User: The target is a DUF2513 domain-containing protein from Vibrio vulnificus.

Target sequence: MTRDMALIRKLLIDIEGHPNKISRISYDEHTQEEVNYHISLMINAGLLDGTYRRSENVSSMAPSQIFINSITWSGHEVLDNLRKEDVWNIIKTEFKNDSIDTIVSVAKDLAIGFAKKKLTSLLDENKP

Starting nanobody, numbered sequentially: QVQLQESGGGLVQAGGSLRLSCAASGSTGGELYIGWYRQAPGKQRELLASISSTGATIYADSVKDRFTISRDNAKNTVYLQINSLKPEDTAVYYCNSVHREGGPIIEQYWGQGTQVTVSS

In silico complex, binder last:
């Protein structure tokens, strides 16, 4: 099952906004196996605080149950950078096949670069 | 300001079904979720199901496979289909909307609630 960074980003957005702990989250355009698999990847990568149970169906690669307590500090940092549309547009085209660690680092650098460009513009606009 | 109006509650026999509706009006941007909670007498309000602005559906374990949340964007209405009703489902059911108003500010809006009573 292939890692889908667009699904990871969508999950971070939805989980952050949800006021309660999550034991099942679903999307019409994704299978439950696909969603649960990505949640397990995110827990293992330290983006989510949670647990999961292996499937009793030995042919399934995805957890049968997931339990999400919260987004971790690292998960919030990833989300804050990836939710920026200019950052995400570059990541989804130029870095989609890179490791999670690489994508996290690049997204942070892009966000910093865009912020510096905006600051320069604001300082120039305030000159007499 | 968001206003929420629930409907569809009532008295139903055990094993029966109801469809609750939550009509939203006065919506501003920033909607994150619309969801359903219930509160039985003497108990805390509990989340049952929610649907996000990106289409995610979330369910509590307590209502596993008996409840279905859905949305009609044309009517700006969220539905909760509740099946195989048990006397333990007797409660006031509340609609809730969660919005990001700007920066870190989150606002919640609640409907007045609709009573569901399940007789044995």
């Amino acid at each position: 099952m292939t890692r889908d960074m667009a699904l990871i980003r969508k999950l971070l957005i939805d989980i952050e906004g949800h006021p309660n702990k999550i034991s099942r989250i679903s999307y019409d355009e994704h299978t439950q196996e696909e969603v649960n698999y990505h949640i397990s990847l995110m827990i293992n990568a330290g983006l989510l605080d949670g647990t999961y149970r292996r499937s009793e169906n030995v042919s399934s690669m995805a957890p049968s149950q997931i339990f999400i307590n919260s987004i971790t500090w690292s998960g919030h940092e990833v989300l804050d950078n990836l939710r920026k549309e200019d950052v995400w547009n570059i990541i989804k085209t130029e870095f989609k096949n890179d490791s999670i660690d690489t994508i996290v680092s690049v997204a942070k650098d892009l966000a910093i670069g865009f912020a510096k460009k905006k600051l320069t513009s604001l300082l120039d606009e305030n000159k007499p | 300001q968001v206003q929420l109006q629930e409907s569809g509650g009532g008295l139903v026999q055990a094993g029966g079904s109801l469809r609750l509706s939550c009509a939203a009006s006065g919506s501003t941007g920033g909607e994150l979720y619309i969801g359903w909670y219930r509160q039985a007498p003497g108990k805390q309000r509990e989340l049952l199901a929610s649907i996000s602005s990106t289409g995610a559906t979330i369910y509590a374990d307590s209502v596993k496979d008996r409840f279905t949340i859905s949305r009609d964007n044309a009517k700006n209405t969220v539905y909760l289909q509740i099946n195989s009703l048990k006397p333990e489902d007797t409660a006031v059911y509340y609609c809730n909307s969660v919005h990001r108003e700007g920066g870190p500010i989150i606002e919640q809006y609640w409907g007045q609630g609709t009573q569901v009573t399940v007789s044995s």

All structures and outcomes here are model predictions, untested by experiment.

In the first trial, is the nanobody a worse binder after I58R?

Expert: Yes, it is predicted to bind far worse. The binder's I58, in CDR2, rests against the target's H18, I22 and I25. With arginine, no reliable complex emerges, probably because this largely nonpolar patch is a poor place to bury a charge.

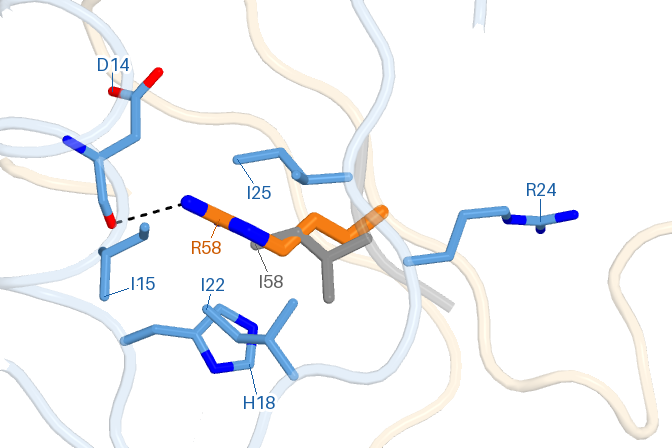
I58R near target D14, H18, I22 and I25, with the old side chain gray, the new one orange and target residues blue. Throughout, dashed lines are the polar contacts of just the one model drawn; the text counts only contacts that most of the models share.

User: What does R100D do to binding?

Expert: It weakens predicted binding. R100, in CDR3, forms a salt bridge with the target's E16, though it also lies near the target's positively charged R83. Aspartate leaves the binding position uncertain, plausibly because attraction to E16 becomes repulsion.

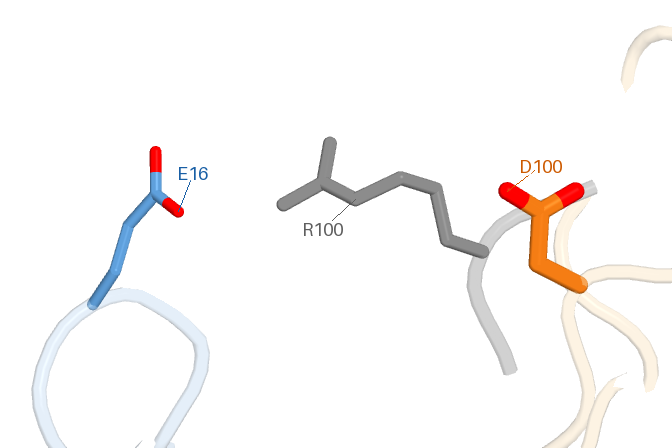
R100D beside target E16.

User: How do Y33E, T54V and I58V together change binding?

Expert: They erode it severely in the model, leaving no dependable complex. Originally, Y33 in CDR1 lies against target D14, G17 and H18 and hydrogen-bonds to D14's backbone, while T54 in CDR2 touches K10 and hydrogen-bonds to D14. Glutamate adds negative charge near D14, V54 loses its hydroxyl and V58 offers less bulk, but no one substitution can be blamed.

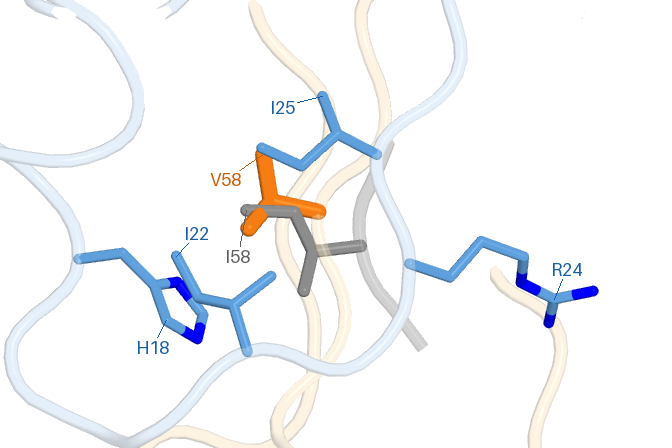
I58V with target H18, I22, R24 and I25.

User: Does G55V give better affinity than the starting design?

Expert: No, predicted affinity is poorer. Either residue at this CDR2 position only grazes target S26 and Y27, so the contacts don't explain it. The loop may need a backbone shape that glycine adopts more easily.

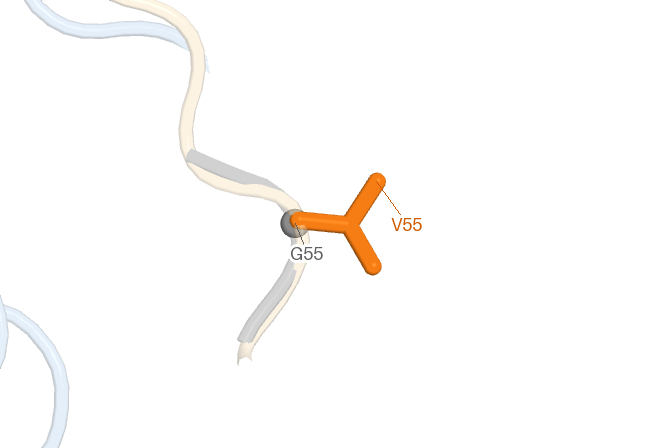
G55V, with no target residue close enough to be drawn.

User: Would T57R be a step backward?

Expert: No, the predictions make it a step forward, and it becomes the current lead. This CDR2 position keeps its backbone hydrogen bond with target S26, and arginine adds a salt bridge to D28 in the adjoining loop. That charge pairing likely explains the gain.

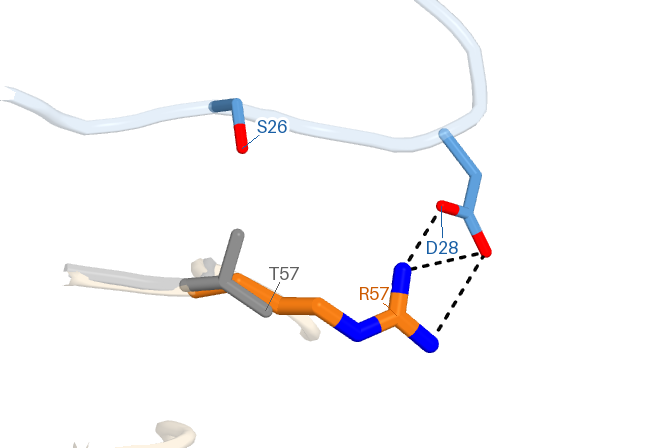
T57R with target S26 and D28.

User: Does adding I58M make it bind more tightly than the current lead?

Expert: Yes, it is expected to bind more tightly, and I58M is kept. Methionine retains target H18, I22 and I25 and also reaches D14, suggesting that a longer, flexible nonpolar chain fits better.

Nearby contacts shift too. The binder's Y33 and L47 now touch target P19, and its Y59 gains a backbone hydrogen bond with S23. Meanwhile, Y33 loses its contacts with D14, and the binder's Y37 loses its hydrogen bond to N20.

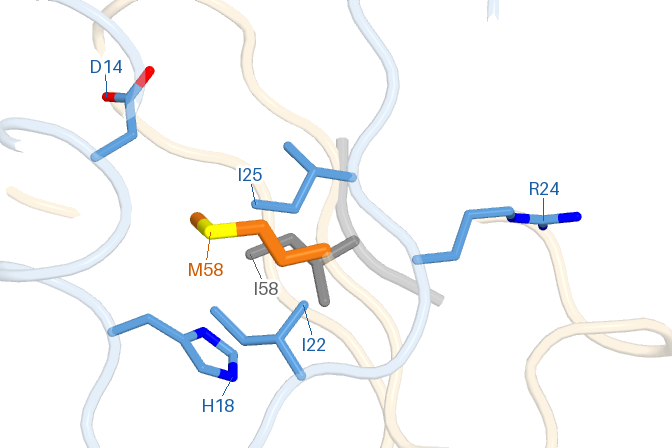
I58M with target D14, H18, I22 and I25.

User: Is it a worse binder after M58Q?

Expert: Yes, far worse by prediction, with no convincing bound arrangement. Glutamine is about methionine's size, but would bring a polar amide to target I22 and I25. Together with the arginine result, this suggests the site needs nonpolar character as well as reach.

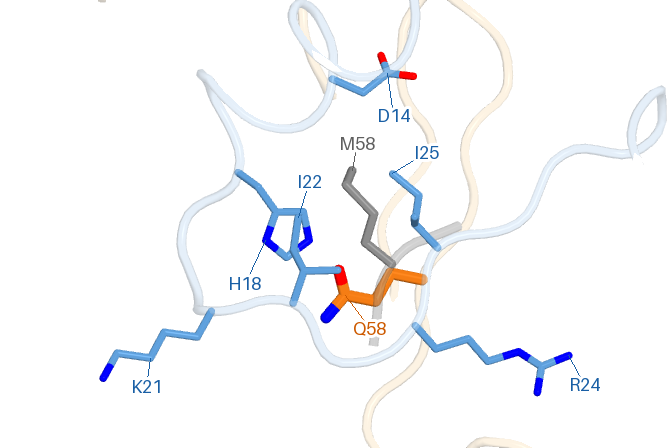
M58Q with target D14, H18, I22 and I25.

User: What does A56Y do to binding?

Expert: It greatly weakens modelled binding. In the current lead, the small A56 of CDR2 nestles against target D14 and Y27. Tyrosine yields no trustworthy complex, probably because its ring has no room there.

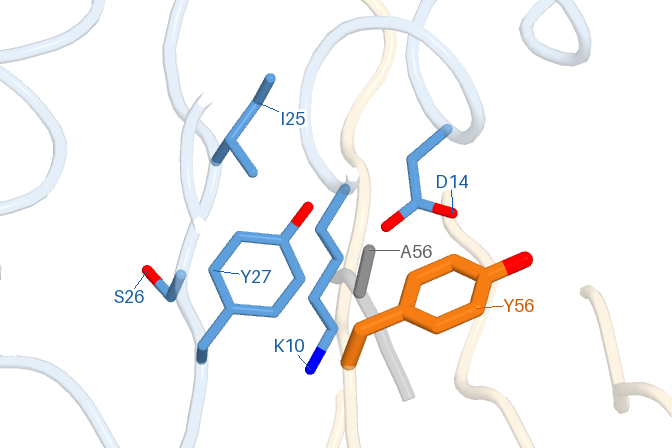
A56Y with target K10, D14, I25 and Y27.

User: How does A56G change binding?

Expert: It erodes predicted binding. Without alanine's methyl group, the position only brushes target D14, S26 and Y27. The binder's T54 gains contact with target K10, but its Y59 loses one hydrogen bond to S23. The methyl seems to supply useful packing in this design.

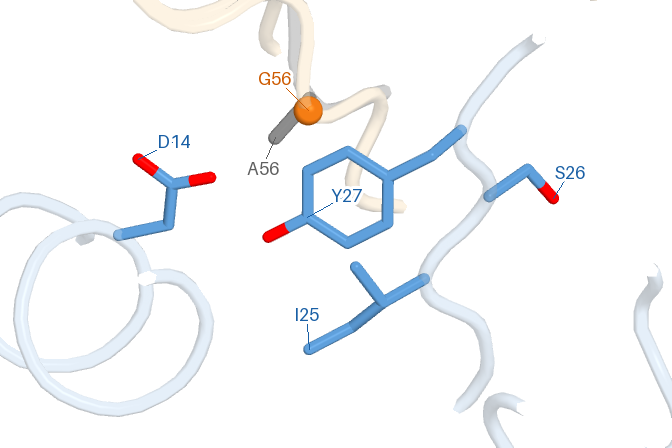
A56G with target D14, I25, S26 and Y27.

User: Does Y59L give better affinity than the current lead?

Expert: No, computed affinity is much poorer. Y59, in CDR2, pairs its backbone with target strand residues S23 and R24 and leans against R24. Leucine keeps the R24 contacts and a hydrogen bond to S23, but loses the backbone pairing with S23. The binder's K64 also loses contact with S23, while its D65 gains a salt bridge to R24. Tyrosine may help align the strands, though these shifts hardly explain so large a drop.

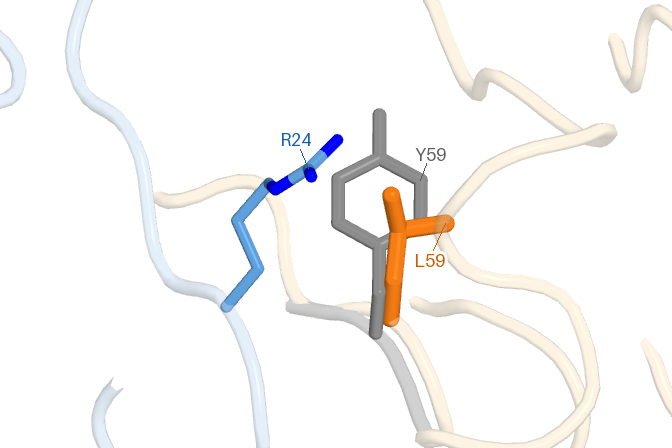
Y59L beside target R24.

User: Would A56D be a step backward?

Expert: Yes, predicted binding worsens sharply, and no clear binding position remains. Aspartate would put a larger, negatively charged group where alanine touches target Y27 and the acidic D14. Repulsion and crowding are both plausible.

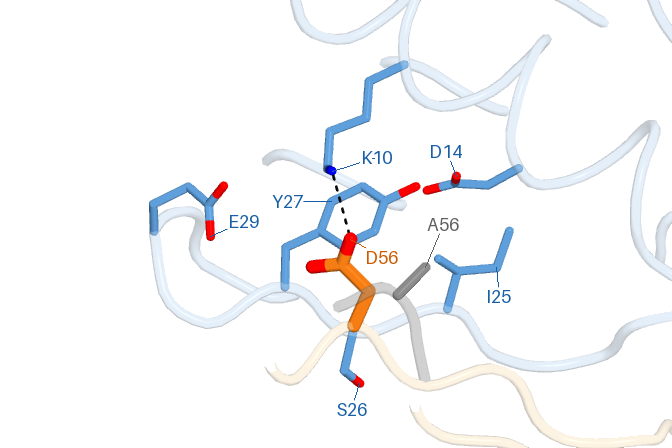
A56D with target K10, D14, Y27 and E29.

User: Does the T54S variant bind more tightly than the current lead?

Expert: Yes, more tightly in the model, so T54S is carried forward. Serine preserves the hydrogen bond to target D14 and makes a contact with K10 that threonine lacks in the preceding lead. Shedding a methyl may let it settle against the helix.

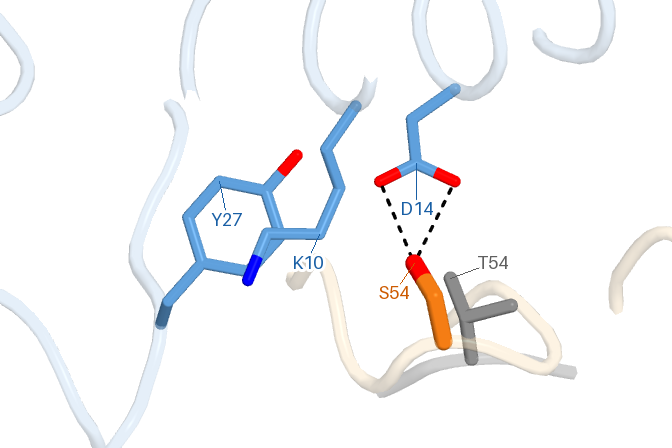
T54S with target K10, D14 and Y27.

User: With S54 in place, is it a worse binder after Y59L?

Expert: Yes, it is again predicted to bind far worse. Leucine keeps some hydrogen bonding to target S23 and R24, but loses the backbone pairing with S23 and, this time, the packing against R24. Both trials suggest that tyrosine's ring supports this stretch better.

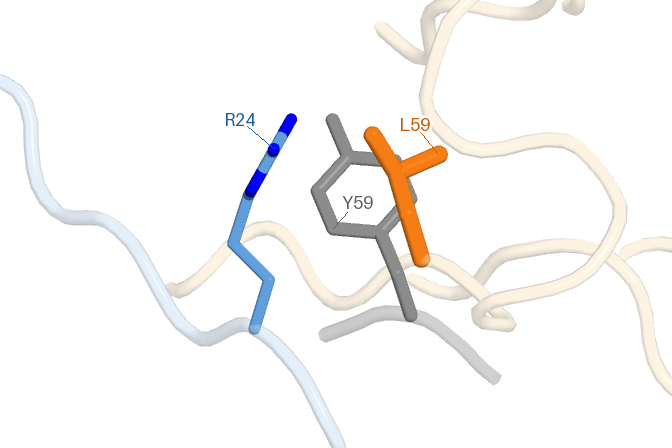
Y59L next to target R24.

User: What do Y33I, A56G and M58L together do to binding?

Expert: They strengthen predicted binding, and all three enter the current lead. I33 keeps tyrosine's contact with target G17 but gives up P19. G56 only skims the surface that alanine packs against. L58 retains methionine's partners and adds target I15, while the binder's L47 gains a backbone hydrogen bond to N20.

Leucine may fill the patch better, but no substitution can be credited individually. A56G alone is unfavorable in the earlier trial, so here it may either suit its new neighbors or be outweighed by them.

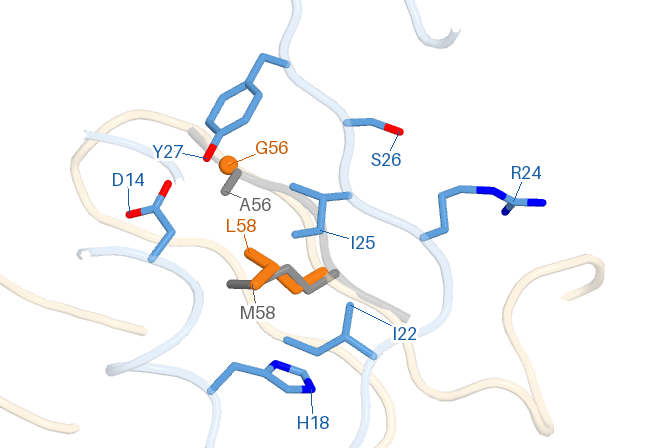
M58L and A56G with target D14, H18, I22, I25 and Y27.

User: How does G102D change binding?

Expert: It leaves predicted binding about as is, and is not kept. At this CDR3 position, glycine and aspartate both make only glancing contact with target R83. Despite the opposite charges, no salt bridge appears.

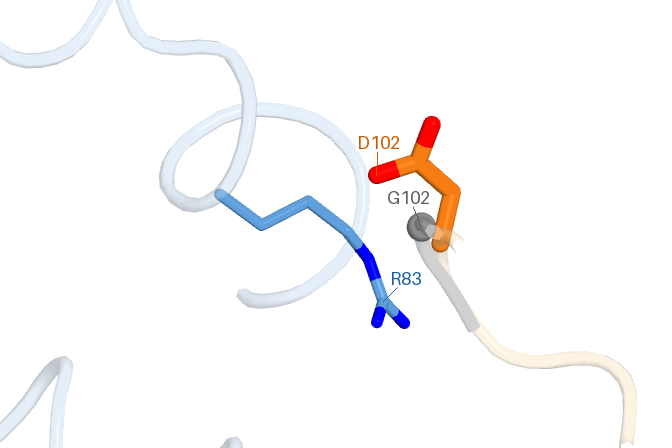
G102D near target R83.

User: Which design is best overall, and what does this target want?

Expert: The best carries Y33I, T54S, A56G, T57R and I58L relative to the start. It is predicted to bind far better, with a confidently modelled interface.

Final sequence: QVQLQESGGGLVQAGGSLRLSCAASGSTGGELIIGWYRQAPGKQRELLASISSSGGRLYADSVKDRFTISRDNAKNTVYLQINSLKPEDTAVYYCNSVHREGGPIIEQYWGQGTQVTVSS

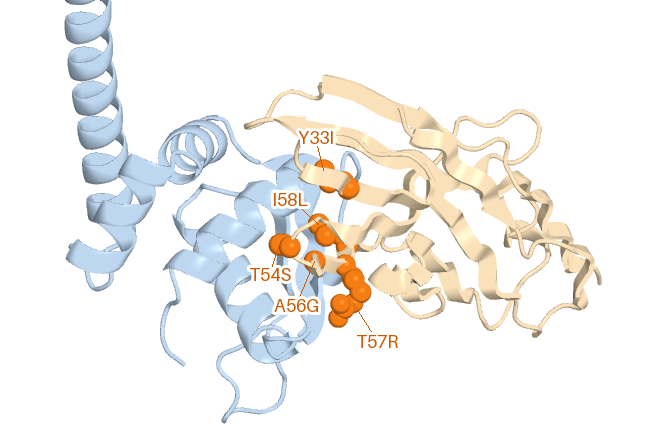
The final complex, with the target pale blue, the binder pale orange and side chains that differ from the start as orange spheres.

The predictions favor an interface carried mainly by CDR2. Binder position 58 suits a nonpolar side chain, such as methionine or leucine, against target H18, I22 and I25. R57 and Y59 pair their backbones with the target's strand, with arginine reaching D28 and tyrosine resting on R24. Small hydroxyl-bearing residues supply hydrogen bonds, S52 and S54 to target D14 and S50 to H18. Around this core, the binder's I33 touches G17, and framework residues L47, D61 and K64 meet the H18–N20 loop and the strand beyond it.

The predictions also favor keeping glycine at 55 and a very small residue at 56. They argue against arginine or glutamine at 58, bulk or negative charge at 56, leucine at 59 and aspartate at 100.